# Edits to a minibinder against a Paenibacillus RNA 2',3'-cyclic phosphodiesterase

The target was RNA 2',3'-cyclic phosphodiesterase from Paenibacillus.

Target sequence: MGTQLGQERIFVALRVGQEASESLSHWSASIRETYHFRKWTHPQDLHITIQFLGDVWVEEIEKIKHALYQVAKQNHSFALQLGSLDTFGLIEAPKVWWVQPEGDLQSLDHLQSEIGHTCTALGYSPADRPYRPHITIARKYKGEIPFSELEHSFELPSLSWQVTEIVLCKIRVGSQPTYENLAVFPLLTK

Starting binder: MTRAEIRRLARESVFEEILAGPVFEFILARIEDPEDRRIFIREFDRGFDRGLDILDGIEVEEDDE

Co-folded model of the target and the binder:
Amino acid sequence: MGTQLGQERIFVALRVGQEASESLSHWSASIRETYHFRKWTHPQDLHITIQFLGDVWVEEIEKIKHALYQVAKQNHSFALQLGSLDTFGLIEAPKVWWVQPEGDLQSLDHLQSEIGHTCTALGYSPADRPYRPHITIARKYKGEIPFSELEHSFELPSLSWQVTEIVLCKIRVGSQPTYENLAVFPLLTK
Amino acid sequence: MTRAEIRRLARESVFEEILAGPVFEFILARIEDPEDRRIFIREFDRGFDRGLDILDGIEVEEDDE
């Protein structure tokens, strides 16, 4: 499952605003002793994935950067906010615990569609399922008490932020924070 | 689907689940045979653990097998 020499594992994402990231991380730290997950997302790794690109040859990265630059020039900043919590996987032992982004979901969906179309034009496979934006806070529940038996309904702070940029990220194996920004593409100001 | 195809599908989808989700439930919904579903669930879970090991910098077996 590791990458081959000359490849990077990359994705396109939006950052969560700094105040929202800090608040979410502070809250999650307060519950880690009760909710036993294998991996909690570092505050600097909190993000909304737009497009997973997989293992990409380093020679192809400049083409991707150029394409994302063009998309960013055609899209305006927009507001998002923290929404409710939910899980992927079995409720007894979720693989992913995540926060639903809320706010200007129309602009989010439009941006995702433009990036997806651009990536398809570069030869990356189009998505075969609906886009489901989410902010992952923890991965792989491993507690002895099934997650379904714990309180997992929380009211998170209603914090909003402006999405002002597209980020191209790579995975840094064995590092914290785990993700490195290869490039940042500012969106148009309103 | 053959067992090899199920294993490959599970392996290929793990990092997408880690980074983008929700791949697991989408793929599982398309597998009708109960035995194939059980194999996919098992192989995906194993792959997910290996994926998290990689992110943590824990050495894993080479993927050439």
């Amino acid at each position: 499952m590791g990458t081959q020499l000359g490849q990077e594992r990359i994705f396109v994402a939006l950052r969560v605003g700094q105040e929202a990231s800090e608040s979410l991380s502070h809250w999650s730290a307060s519950i880690r002793e009760t909710y036993h997950f294998r991996k909690w997302t570092h505050p600097q790794d909190l993000h909304i994935t737009i497009q997973f690109l997989g293992d990409v040859w380093v020679e192809e990265i400049e083409k991707i950067k150029h394409a994302l630059y063009q998309v960013a020039k055609q899209n305006h900043s927009f507001a998002l906010q923290l929404g409710s919590l939910d899980t992927f996987g079995l409720i007894e032992a979720p693989k992913v615990w995540w926060v639903q982004p809320e706010g200007d979901l129309q602009s989010l969906d439009h941006l995702q569609s433009e990036i997806g179309h651009t990536c398809t034009a570069l030869g990356y496979s189009p998505a075969d399922r609906p886009y489901r934006p989410h902010i992952t806070i923890a991965r792989k529940y491993k507690g002895e008490i099934p997650f379904s038996e714990l309180e997992h309904s929380f009211e998170l702070p209603s914090l909003s932020w402006q999405v002002t940029e597209i980020v191209l990220c790579k995975i840094r194996v064995g590092s914290q924070p785990t993700y490195e920004n290869l490039a940042v593409f500012p969106l148009l100001t309103k | 689907m053959t067992r090899a195809e199920i294993r490959r599908l599970a392996r290929e989808s793990v990092f997408e689940e880690i980074l983008a989700g929700p791949v697991f439930e989408f793929i599982l919904a398309r597998i009708e045979d109960p035995e194939d579903r059980r194999i996919f669930i098992r192989e995906f879970d194993r792959g997910f653990d290996r994926g998290l090991d990689i992110l943590d910098g824990i050495e894993v077996e080479e993927d050439d097998e």

None of these binders was made or assayed; all structures and binding effects are predictions.

## Mutant 1

With p.Leu19Phe, p.Gly21Glu and p.Glu25Asp, the binder was predicted to bind better than the starting design. In helix 1, Leu19 had contacted target Phe11, Thr49, Phe52, Ile171 and Tyr179. The larger Phe19 kept Phe52 and Ile171, exchanging the rest for Met1 and Arg9. Binder Asp25, in helix 2, hydrogen-bonded to the target Gly89 backbone, which the longer glutamate had only grazed, while loop position 21 remained peripheral. Their contributions could not be separated, and all three edits entered the baseline.

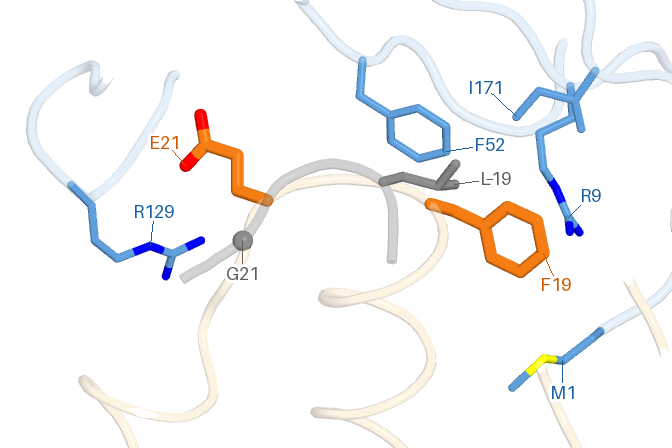
Edits p.Leu19Phe and p.Gly21Glu (old side chains gray, new orange) are shown with target Met1, Arg9, Phe52, Arg129 and Ile171 (blue). In every panel, a dashed line is a polar contact in that particular model; only those that persist from model to model count as bonds in the text.

## Mutant 2

Combining p.Phe19Trp, p.Pro22Tyr and p.Phe48Trp left predicted binding about level, and the baseline stood. The binder shifted, and Trp19 left the largely hydrophobic target patch for Arg129. Loop residue Tyr22 kept target Phe88 and traded His134 for Arg129, Pro130 and Arg132. In helix 3, Trp48 kept target Lys95 and exchanged Lys140 for Val96. Gains and losses may have cancelled.

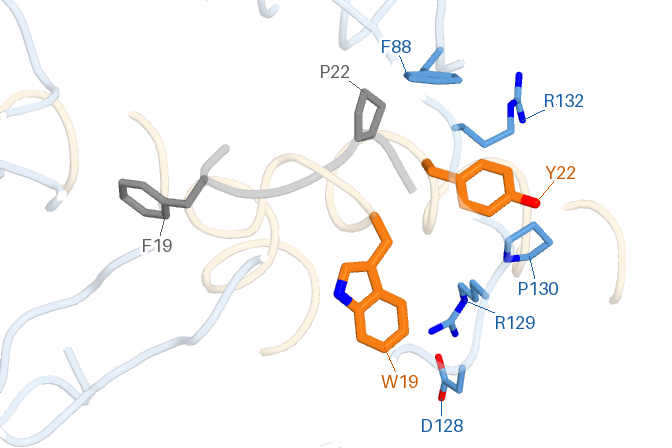
Edits p.Phe19Trp and p.Pro22Tyr appear with target Phe88, Arg129, Pro130 and Arg132.

## Mutant 3

The helix 3 edits p.Asp45Ser and p.Leu52Ile were predicted to impair binding greatly and were dropped. Neutral Ser45 could not replace the aspartate's salt bridge to target Lys95. The binder moved, with β-branched Ile52 leaving target Arg38, keeping Arg139 and meeting Lys95 and Lys140. Losing an acid opposite this basic surface was one plausible cost.

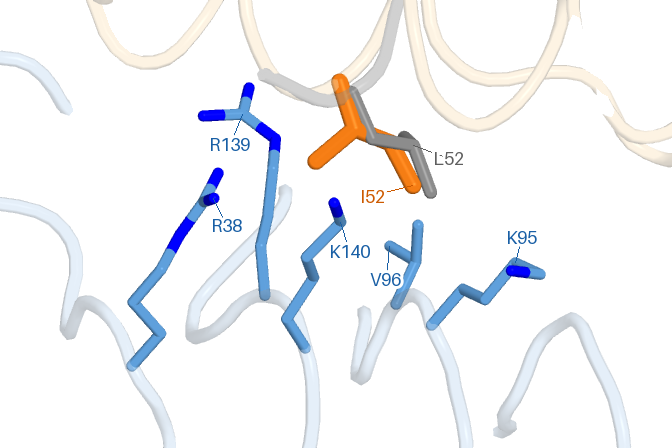
Edit p.Leu52Ile is shown with target Arg38, Lys95, Arg139 and Lys140.

## Mutant 4

Carrying p.Ile18Ala, p.Phe48Val and p.Asp53Pro, this mutant scored far below the baseline and was discarded. It could not be placed reliably on the target. Previously, binder Ile18 had contacted target Met1 and Arg139, Phe48 had rested against Lys95 and Lys140, and Asp53 had paired with Arg38. The edits removed nonpolar bulk and a charge, and proline may also have distorted helix 3.

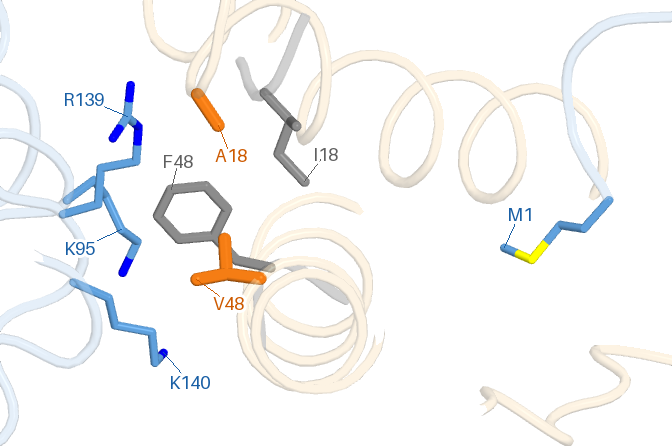
Edits p.Phe48Val and p.Ile18Ala are shown with target Met1, Lys95, Arg139 and Lys140.

## Mutant 5

The pair p.Ile18Gln and p.Pro22Val gave a poorer predicted binder, which was not kept. It adopted a different orientation, in which polar Gln18 lost target Met1 and the backbone hydrogen bond to Arg139, only brushing His134. Val22 lost proline's contacts with target Phe88 and His134. The rigid proline ring may have helped shape the loop.

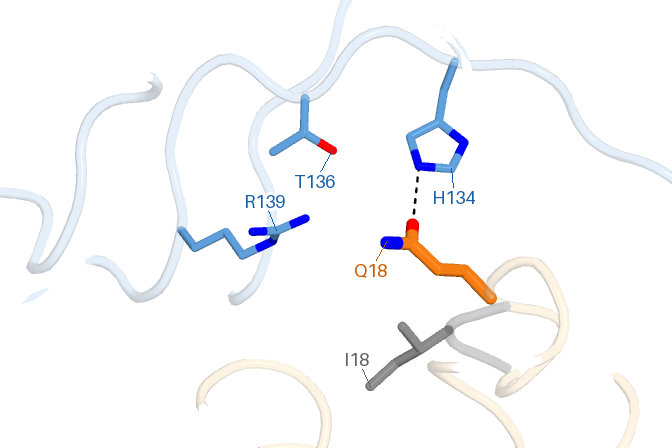
Edit p.Ile18Gln appears with target His134, Thr136 and Arg139.

## Mutant 6

Together, p.Ala20Gly and p.Phe26Tyr were predicted to improve binding. In helix 2, Tyr26 preserved the ring contact with target Arg129 and added a hydrogen bond to the Asp128 backbone, as its hydroxyl would allow. Gly20 gave up alanine's contact with target Phe52, which binder Phe15 and Glu16 now reached. Either the added bond or a more accommodating loop could have helped, and both edits joined the baseline.

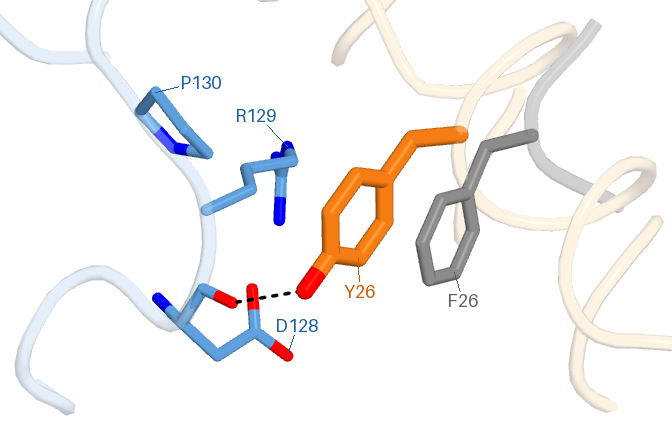
Edit p.Phe26Tyr is shown with target Asp128, Arg129 and Pro130.

## Mutant 7

With p.Tyr26Trp and p.Gly57His, predicted binding was essentially unchanged, so neither was adopted. Trp26 lost the hydrogen bond to target Asp128 but stayed against Arg129 and reached Pro130. His57, just beyond helix 3, made fuller contact with target Gly174 than glycine had. Position 26 appeared to tolerate a different aromatic ring.

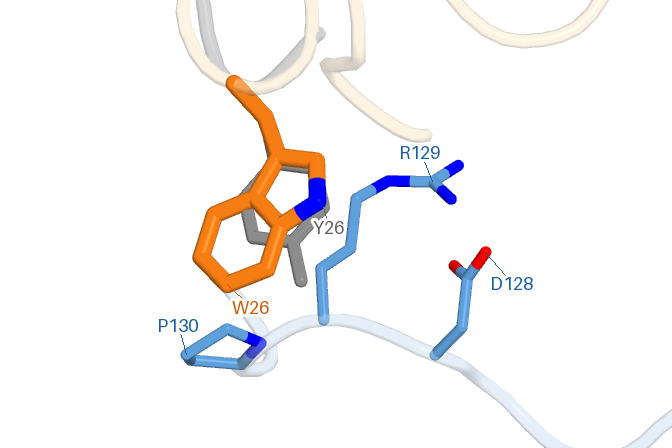
Edit p.Tyr26Trp appears with target Asp128, Arg129 and Pro130.

## Mutant 8

Edits p.Phe48Tyr and p.Asp49Leu yielded what was expected to be a stronger binder, and it became the baseline. Tyr48 kept phenylalanine's contacts with target Lys95 and Lys140 while adding hydrogen bonds to Arg139 and the Lys95 backbone. Leu49 surrendered aspartate's salt bridges to target Arg38 and Lys140 but lay against both residues. Their long side chains offer nonpolar surface as well as charge, which may explain why leucine was accommodated. Neither edit was tried alone.

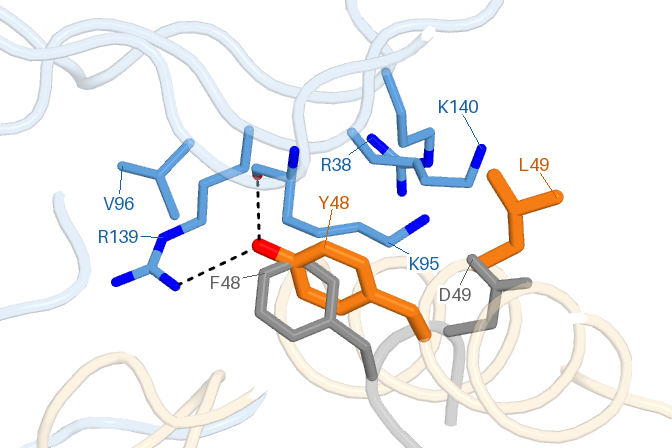
Edits p.Phe48Tyr and p.Asp49Leu are shown with target Arg38, Lys95, Arg139 and Lys140.

## Mutant 9

The combination of p.Tyr48Met and p.Asp53Gly was predicted to bind far worse and was rejected. No dependable binding mode emerged. Methionine lacked the ring and hydroxyl that binder Tyr48 had presented to target Lys95 and Arg139. Glycine removed the acid paired with target Arg38 and may have loosened helix 3.

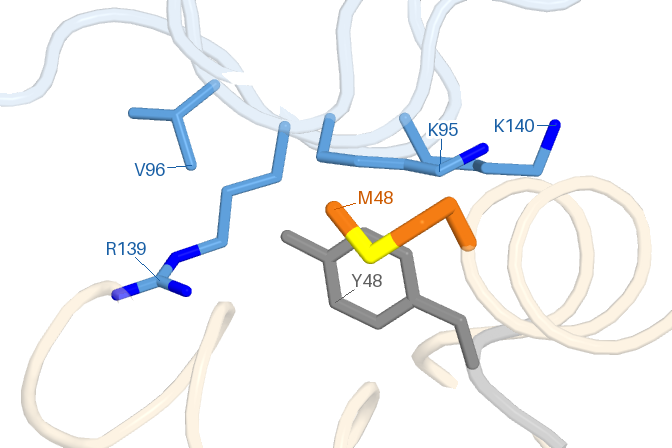
Edit p.Tyr48Met is overlaid on the baseline complex near target Lys95, Val96, Arg139 and Lys140.

## Mutant 10

With p.Leu28Ile, p.Tyr48Ser and p.Leu52Ile, the design scored below the baseline and was set aside. Ser48 retained only target Lys140, suggesting that a hydroxyl needed tyrosine's reach to engage Lys95 and Arg139. Ile52 traded target Arg139 for Lys140 and lost the backbone hydrogen bond to Arg38. In helix 2, Ile28 lost a marginal contact with target Leu90.

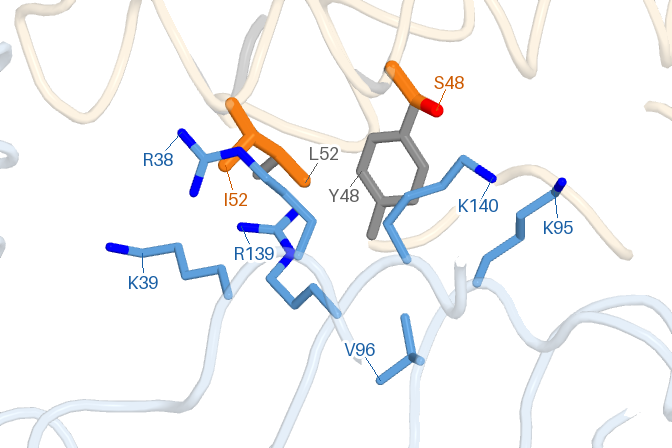
Edits p.Leu52Ile and p.Tyr48Ser appear with target Arg38, Lys39, Lys95, Arg139 and Lys140.

## Mutant 11

Introducing p.Tyr26Gln and p.Ile54Met produced a much poorer predicted binder, and the baseline was retained. The mutant's position on the target was uncertain. In the baseline, binder Tyr26 had lain against target Arg129, and Ile54 in helix 3 against target Met1. Unlike phenylalanine, tyrosine and tryptophan, glutamine offered arginine no ring, although the more flexible Met54 could also have contributed.

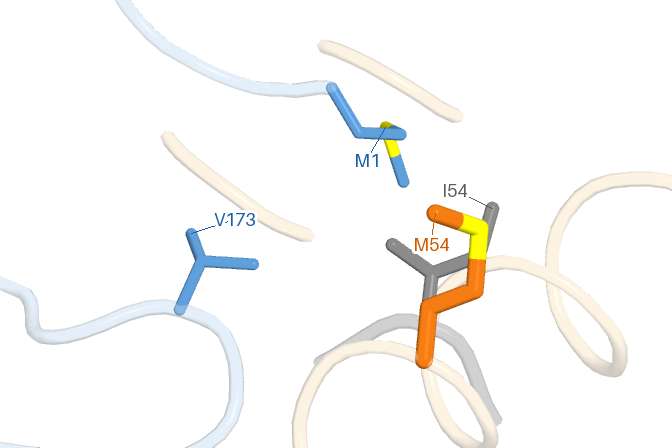
Edit p.Ile54Met is overlaid on the baseline complex beside target Met1 and Val173.

## Mutant 12

The set p.Phe19Val, p.Tyr48Leu and p.Gly57Gln scored far below the baseline and went no further. Val19 lost target Met1, Arg9 and Val173, settling among Phe11, Phe52, Ile171 and Tyr179 much as the original leucine had. Leu48 stayed against target Lys95 and Lys140 but lacked tyrosine's hydrogen bonds. Gln57 made contact with target Val173 and Gly174, apparently without offsetting the loss of the aromatic residues.

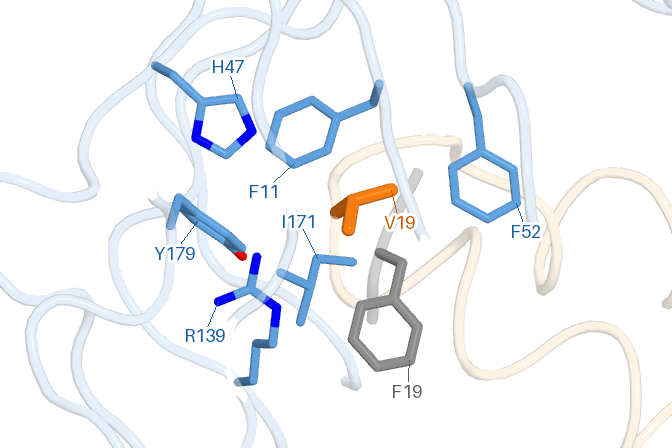
Edit p.Phe19Val is shown with target Phe11, His47, Phe52, Ile171 and Tyr179.

## Mutant 13

Edits p.Ile18Tyr, p.Phe24Tyr and p.Leu55Val were predicted to impair binding severely, and none was kept. The complex could not be modelled with confidence. Binder Leu55, in helix 3, had contacted target Lys39, Val173 and Thr178, with a main-chain hydrogen bond to Gly174; valine may have been too short there. Phe24, in helix 2, had met target Gly89 and Lys95, whereas Ile18 had only skimmed Met1 and Arg139. Either tyrosine might have caused crowding.

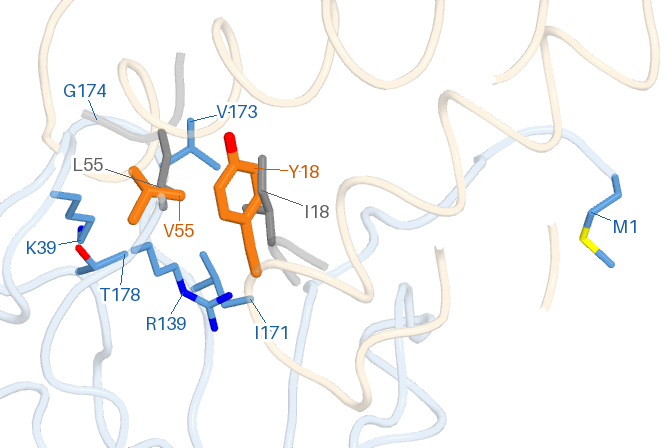
Edits p.Leu55Val and p.Ile18Tyr appear with target Met1, Lys39, Arg139, Val173, Gly174 and Thr178.

## Mutant 14

Bearing p.Gly20Arg, p.Leu55Glu and p.Gly57Gln, this mutant was expected to be a much weaker binder and was discarded. Its placement was also unresolved. Glu55 introduced a charge where leucine had contacted target Val173, and Arg20 put a long side chain where glycine had grazed target Phe52. Gln57 replaced a glycine marginally contacting target Gly174. The loss could not be assigned to any one edit.

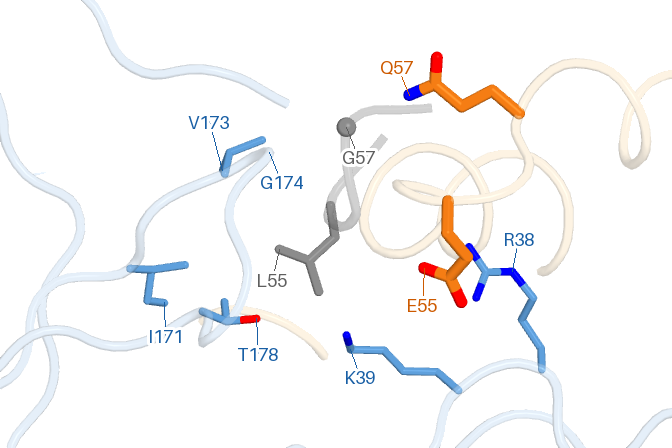
Edits p.Leu55Glu and p.Gly57Gln are overlaid on the baseline complex near target Lys39, Val173, Gly174 and Thr178.

## Mutant 15

With p.Glu17Ala, p.Glu21Leu and p.Asp56Glu, the binder was predicted to bind far worse, leaving the baseline in place. In helix 1, Ala17 lost the backbone hydrogen bond to target Arg139, while Leu21 remained peripheral. At the end of helix 3, Glu56 kept the salt bridge to target Arg38 but lost aspartate's links to Lys39 and Gln176. Side-chain length may have mattered there, and the other edits removed negative charge.

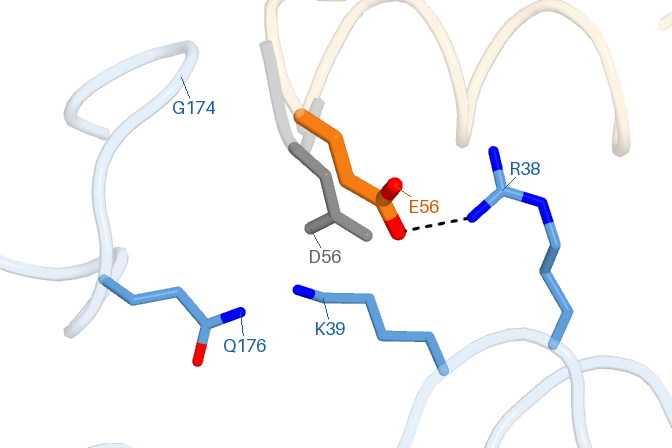
Edit p.Asp56Glu is shown with target Arg38, Lys39, Gly174 and Gln176.

## What the predictions favored

Mutant 8 was the best design overall and was predicted to bind far better than the starting design. It carried p.Leu19Phe, p.Ala20Gly, p.Gly21Glu, p.Glu25Asp, p.Phe26Tyr, p.Phe48Tyr and p.Asp49Leu.

Final binder: MTRAEIRRLARESVFEEIFGEPVFDYILARIEDPEDRRIFIREFDRGYLRGLDILDGIEVEEDDE

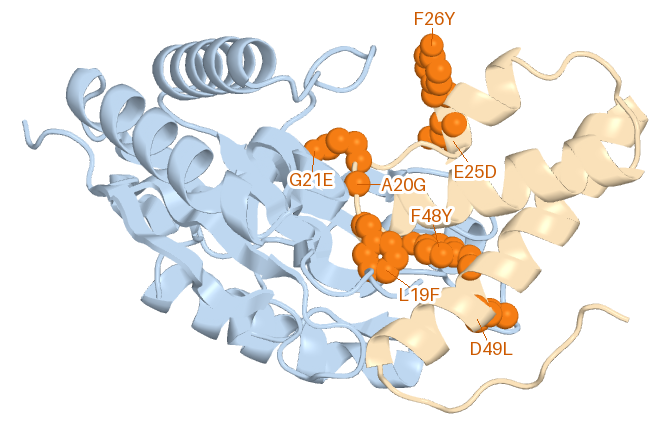
The final complex shows the target in pale blue and the binder in pale orange, with side chains that differ from the start as orange spheres.

Because edits came in groups, each positional preference remained an inference. The predictions favored phenylalanine at binder position 19, against target Met1, Phe52, Ile171 and Val173, and an aromatic ring at 26, against target Arg129. In the loop, they favored glycine at 20 and accepted proline at 22, with Asp25 nearby reaching the target Gly89 backbone.

Along helix 3, they favored tyrosine at 48 for both packing and hydrogen bonding among target Lys95, Arg139 and Lys140. Leucines at 49, 52 and 55 suited the long basic side chains and the target loop around Val173. Aspartates at 45, 53 and 56 supplied salt bridges to target Lys95, Arg38 and Lys39.

The combinations to avoid were those that removed or lengthened these aspartates, put nonaromatic residues at 19, 26 or 48, introduced β-branching at 52 or 55 or a charge at 55, or placed proline or glycine within helix 3.